Engineer: The binder covers a surface of strands and loops on RNA 2',3'-cyclic phosphodiesterase from Ferrimonas. The target sequence is: MAERLFFSVPLSRISQLELIRLQARLGAEMSGPARVVPAANFHLTLAFLGSVSQQQKAALLARWESLVVPEVSLELDQLAYWHRAGVICATTSRTPMALGQLAHRMRQDAAEHGLHRSHAPFRPHVSLFRSVSQLSRELPAITPVPLHINEVDLMVSVFEPHGVEYHSVRRWGGAGSLSPGNEPR

The starting minibinder is: DKFDEVVDEFFREFKNTFGNVSDEDLEELKRLFKKYLRKHGFDYEGASKFLEELAKTHPEYSKQFLNVFDNFFEDHLIYGYAYSGLLDLFR

Modelled complex:
Amino acid sequence: MAERLFFSVPLSRISQLELIRLQARLGAEMSGPARVVPAANFHLTLAFLGSVSQQQKAALLARWESLVVPEVSLELDQLAYWHRAGVICATTSRTPMALGQLAHRMRQDAAEHGLHRSHAPFRPHVSLFRSVSQLSRELPAITPVPLHINEVDLMVSVFEPHGVEYHSVRRWGGAGSLSPGNEPR
Amino acid sequence: DKFDEVVDEFFREFKNTFGNVSDEDLEELKRLFKKYLRKHGFDYEGASKFLEELAKTHPEYSKQFLNVFDNFFEDHLIYGYAYSGLLDLFR
Repeated sequence: MAERLFFSVPLSRISQLELIRLQARLGAEMSGPARVVPAANFHLTLAFLGSVSQQQKAALLARWESLVVPEVSLELDQLAYWHRAGVICATTSRTPMALGQLAHRMRQDAAEHGLHRSHAPFRPHVSLFRSVSQLSRELPAITPVPLHINEVDLMVSVFEPHGVEYHSVRRWGGAGSLSPGNEPR
Repeated sequence: DKFDEVVDEFFREFKNTFGNVSDEDLEELKRLFKKYLRKHGFDYEGASKFLEELAKTHPEYSKQFLNVFDNFFEDHLIYGYAYSGLLDLFR
């Protein structure tokens, strides 16, 4: 049975709260059919894998068994409106080299296992609003939202009647412990 | 045809999520969706015209459609998915 998988960067609670506050500030000025992204669904995607078979998944997990996650800092320092997609997102003016290299590696590994290779540029971002048909005014400058990245998640997307749910399949990295699946608690 | 492939994938997800949709309704919704996207653009602007019409003529499917639609287009835009007709949404 195939699963819709993607790699993402988990967000700290502090970063999540800052994004919630930013979303609320912007939401006071929104009109029309715009939909708020639930805070539980905030994420920064490294690589979308698409529909992955169990055989492909097993092969990819084996390839990533020894994956080392770089420790990087990134600031979400801009808002963007991508009008043809109908989304407002927080994005960055500066992508750390190590993060871009990781995203590229994940996309390349997926392609080598029969998944389709994306040729789109890596644009780190967190979506805040969807179904935005127009802006009522220009997006404001923001106080940068810092992200500390030392973990990555392999996530499955499950469509439910109420919306999409994201569930973690496996996580790599983390401060104080480098053993996947045996982290002290 | 990439357009037809993308639309077929979308309606497959819609049917899988909302199994109570009859085959007759599914084919009508697919036909209308293609009509609106061809007329108004294969992006959120064209899709929003369809959603507005759907809310008037088939309100029973409007919320269901939106719940699948938002995430499907985000997947294609954000991650550069192979259904490349949507990759132009960055321009």

What lies between them?

Analyst: The binder's fourth helix runs across target R35, R130 and F48, while the start of its third helix meets the loop around target R84. All structures and binding outcomes here are computed, not measured.

Engineer: How does the mutant Y44L/N71T/Y81E compare with the start?

Analyst: It is predicted to be neutral, so the start remains the current lead. Binder L44 keeps the backbone hydrogen bond to target R84 but loses A85, G86 and the bond to S131. Binder T71 still bonds to target R130 but leaves F159 and V164. Binder E81 trades target F48 and G50 for A120 and a salt bridge with R123, which may offset those losses.

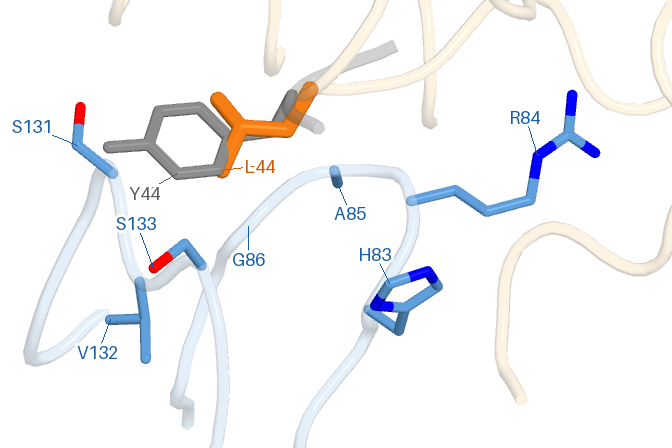
Y44L near target R84 and S131, with the old side chain gray, the new one orange and target residues blue. Only one of the repeated predictions is pictured each time, with dashes for its possible hydrogen bonds; some don't hold up in repeat predictions, and the text doesn't count them.

Engineer: And E13K/G80A/L89E?

Analyst: A large predicted loss, with no reliable placement of the binder. In the lead, binder E13 rests on target F159, L89 on R84, and G80 grazes S118 and A120. Charge reversal or crowding could be responsible.

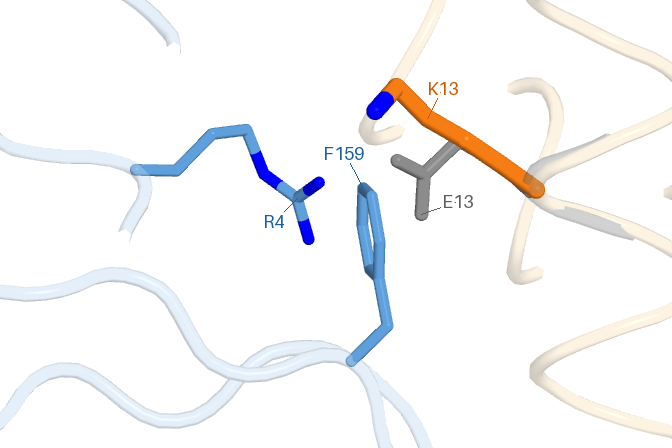
E13K laid onto the earlier pose, near target R4 and F159.

Engineer: What about three tyrosines, N67Y/D70Y/R91Y?

Analyst: That is predicted to be strongly deleterious, and the pose becomes uncertain. Binder N67 and D70 both engage target R35, and also bond to the P161 backbone and S131 respectively. Bulky, neutral rings probably disrupt this polar network. Binder R91 only brushes target H83.

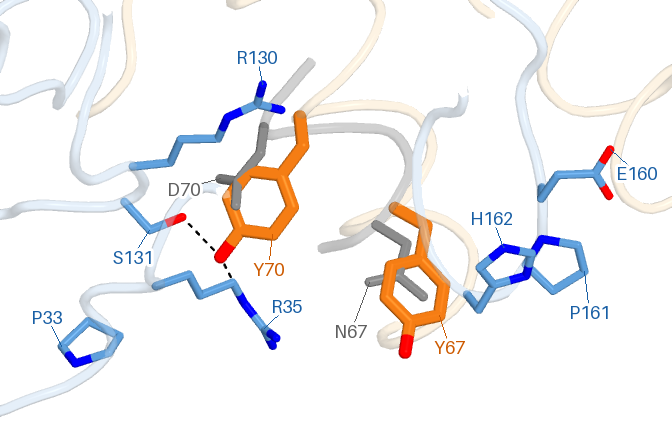
N67Y/D70Y near target R35, R130 and P161.

Engineer: What does E13N/E74K do?

Analyst: It brings a large predicted loss and no dependable pose. Binder E74 bonds to target S127 and forms a salt bridge with R130, which lysine would likely repel. Binder E13's contact with target F159 may also suffer.

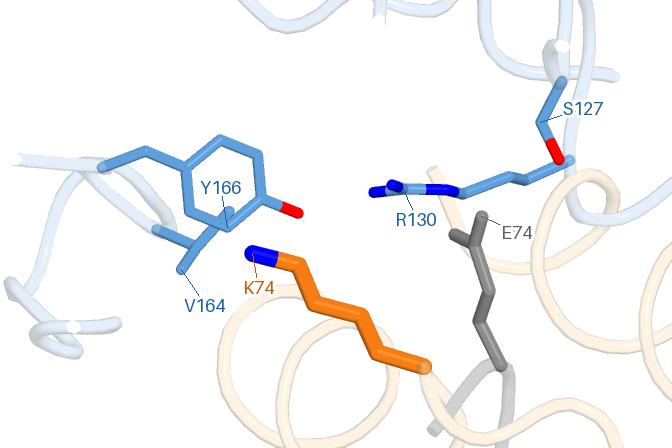
E74K laid onto the earlier pose, near target S127 and R130.

Engineer: Take D43N/N71R/R91A.

Analyst: This mutant is predicted to be strongly deleterious, with its placement unresolved. Binder D43 loses the charge that pairs with target R84. Binder N71 bonds to target R130, so arginine there could bring like charges together.

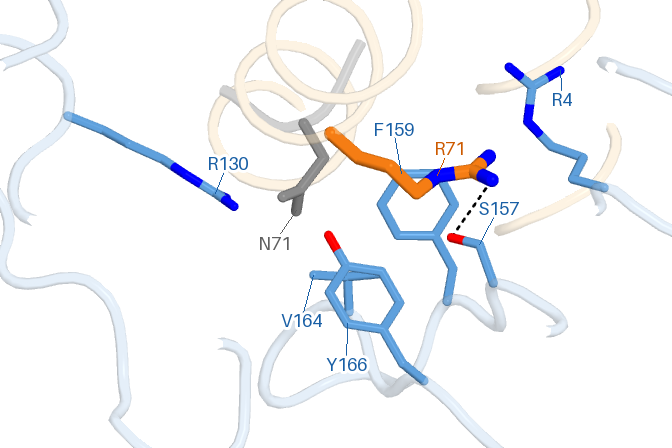
N71R near target R130, F159 and V164.

Engineer: How does D23S/D70L fare?

Analyst: A predicted loss, without a trustworthy pose. Binder D23 has no lasting target contact, so suspicion falls on D70L: leucine can neither pair with target R35 nor hydrogen-bond to S131.

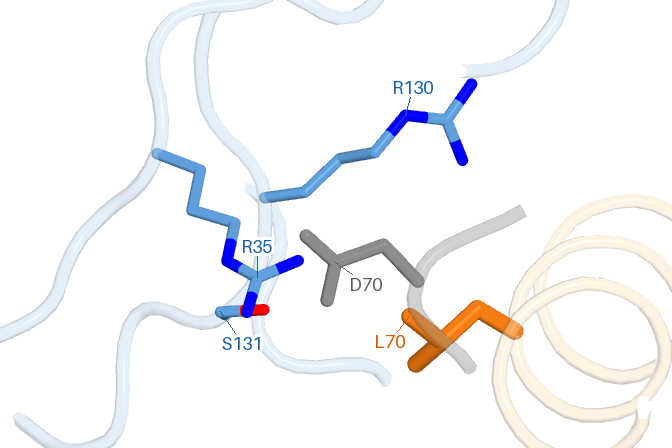
D70L near target R35, R130 and S131.

Engineer: And F18D/Y79T/A82N?

Analyst: It is predicted to be deleterious, and the binder's position is unclear. Binder F18 lies against target P161, Y79 lies against T45 and F48, and A82 has no regular partner. Replacing both rings with small polar groups probably sacrifices buried surface.

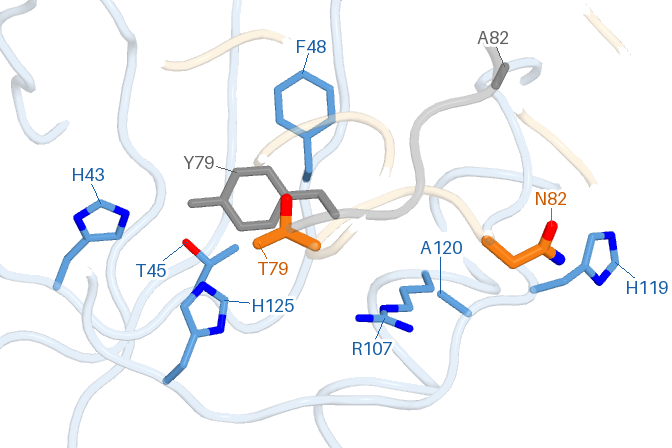
Y79T/A82N near target T45, F48 and H125.

Engineer: What happens with E13Q/Y44R/Y79M?

Analyst: The predicted loss is large, and no convincing pose emerges. Binder Y44 nestles against target A85, G86, S131 and S133, where arginine would add positive charge near R84. Methionine at binder 79 cannot reproduce the tyrosine's hydrogen bond to target T45. Either could matter, as could E13Q.

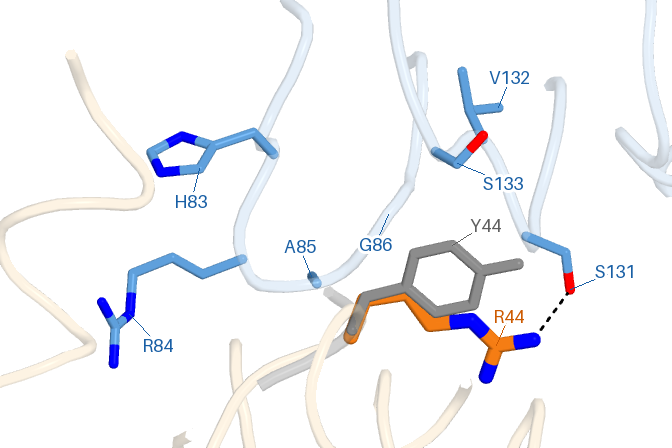
Y44R near target R84, G86 and S131.

Engineer: Consider N16R/F18Y/Y44F.

Analyst: A predicted gain, and this mutant becomes the current lead. Binder Y18 keeps the contact with target P161 and adds a hydrogen bond to its backbone. Binder F44 gives up the bond to target S131 but keeps the R84 backbone bond and reaches V132. Binder R16 stays free, while F72 now meets target R4. The extra bond may help, though no edit is isolated.

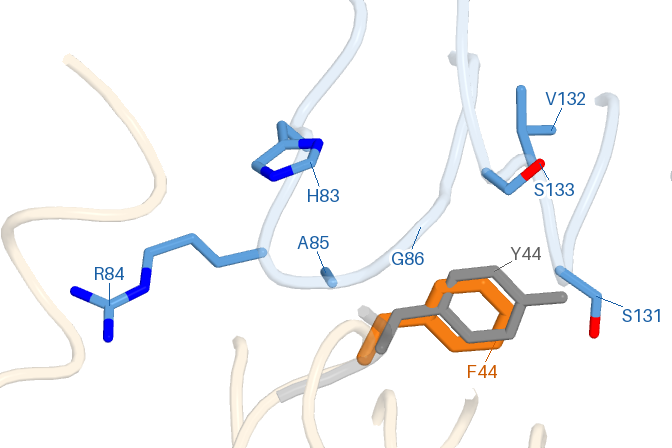
Y44F near target R84, S131 and V132.

Engineer: From there, Y18F/G80Q?

Analyst: That is predicted to be strongly deleterious, with no credible pose. Binder 18 loses the hydroxyl that can bond to target P161, but the start holds a pose with phenylalanine there. This points toward binder G80, where glutamine may crowd target H116, S118 and A120.

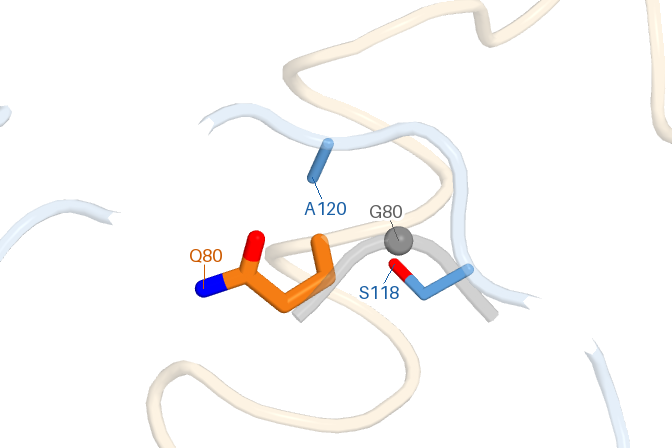
G80Q laid onto the earlier pose, near target S118 and A120.

Engineer: What about S48K/N71G/L89I?

Analyst: It is predicted to be beneficial and takes over as the current lead. Binder K48 newly reaches target S133, while I89 only skims R84. Binder G71 gives up asparagine's contacts with target F159, V164 and Y166, yet binder H76 gains target F48 and I78 gains H125. Removing a side chain may let the helix settle closer.

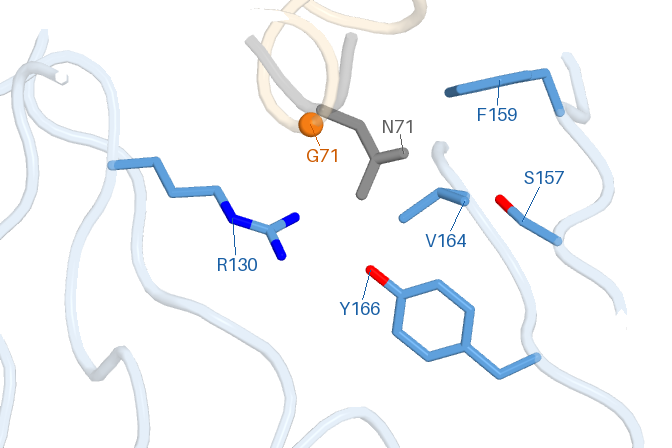
N71G near target R130, F159 and Y166.

Engineer: How does D43E/F44H compare?

Analyst: It gives a predicted loss. Binder E43 retains the salt bridge with target R84, and H44 keeps the backbone bond but loses V132. The pose shifts, costing binder D70 its bond to target S131, I78 its contact with A85, and Y79 its bond to H125. A longer acid or more polar ring may nudge the binder out of register.

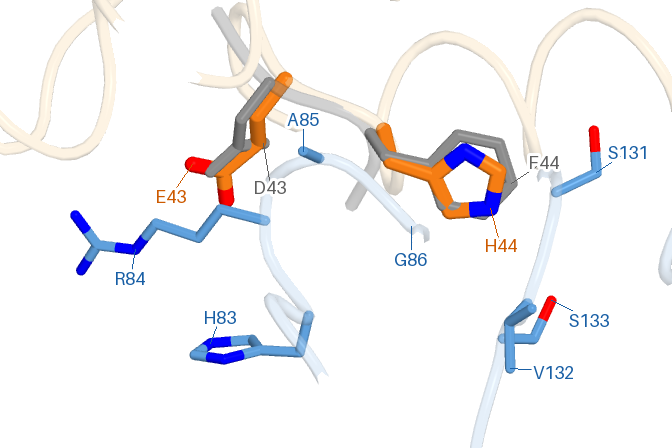
D43E/F44H near target R84, S131 and V132.

Engineer: And Y83P/L86E?

Analyst: A predicted gain makes this the current lead. Binder 83 goes from grazing target H116 to grazing H119, binder 86 stays unengaged, and binder Y79 loses its bond to target H125. The contacts do not explain the gain. Proline might stiffen the loop, and glutamate might suit an exposed position.

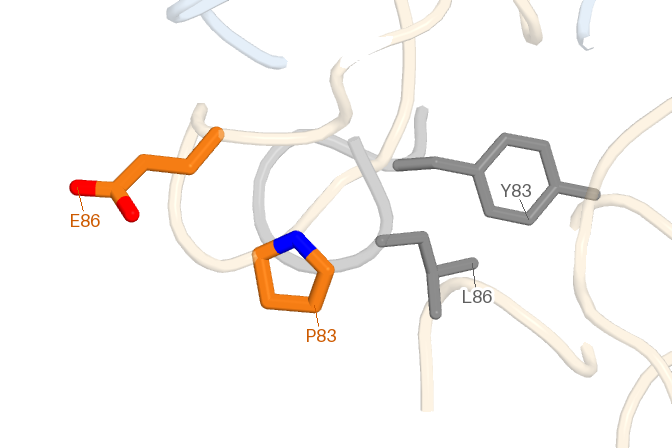
Y83P/L86E with the old binder laid onto the new pose, and no target residue close enough to draw.

Engineer: What does T17V/F44L/F90M do?

Analyst: It is predicted to be strongly deleterious. Binder V17 leaves target E160 and P161 for F159, L44 trades target A85 for V132, and M90 keeps target W82 but loses R123. Despite gains elsewhere, binder F72 loses its bond to target R4 and H76 leaves F48. Leucine at 44 also appears in the neutral mutant, so it may not be the main cause.

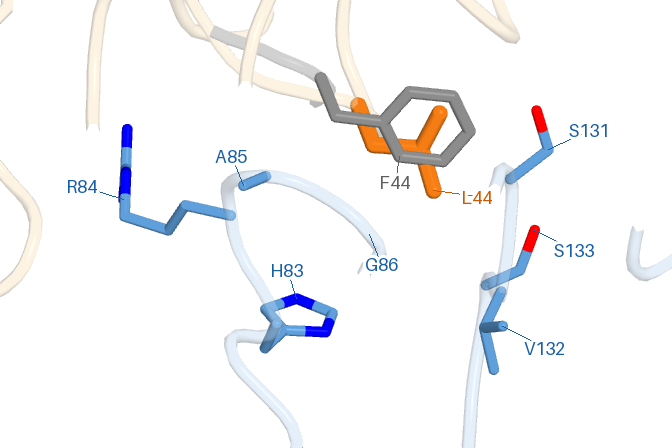
F44L near target A85, S131 and V132.

Engineer: And N67Q/D70V?

Analyst: A large predicted loss, with the pose left in doubt. Valine removes binder D70's salt bridge with target R35 and its bond to S131. Glutamine may be too long to copy binder N67's bonds to target R35 and P161.

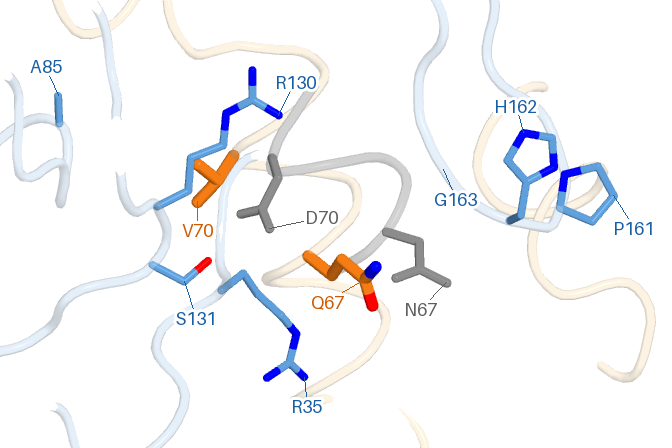
N67Q/D70V near target R35, S131 and P161.

Engineer: Which design comes out best?

Analyst: The one carrying N16R/F18Y/Y44F, S48K/N71G/L89I and Y83P/L86E, a large predicted gain over the start with a confidently modelled interface. Its sequence is: DKFDEVVDEFFREFKRTYGNVSDEDLEELKRLFKKYLRKHGFDFEGAKKFLEELAKTHPEYSKQFLNVFDGFFEDHLIYGYAPSGELDIFR

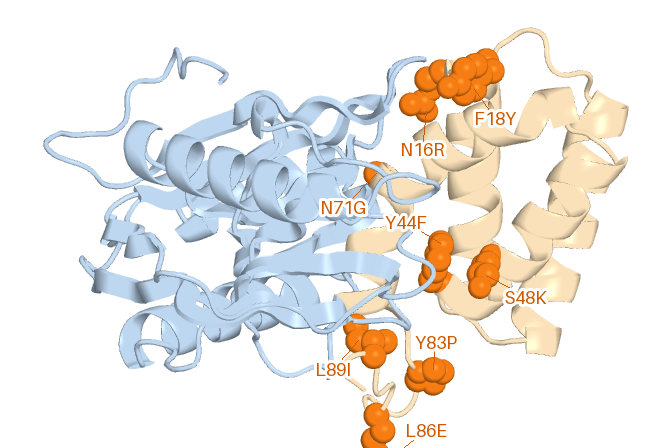
The final complex, with the target pale blue, the binder pale orange and side chains that differ from the start as orange spheres.

Engineer: So what does this target want from a binder?

Analyst: The predictions favor acids facing its arginines: binder D70 at target R35, E74 at R130 and D43 at R84, with a short amide, binder N67, bridging target R35 and P161. They also favor aromatic rings: binder Y18 on target P161, F44 beside G86 and S131, Y79 by T45 and H125, and F90 against W82 and R123. Glycine appears to suit binder 71 and 80.

They disfavor uncharged replacements for binder D70, bulk at 80, and positive charge at 44, 71 or 74, near target arginines. Since every mutant combines edits, these preferences remain inferences.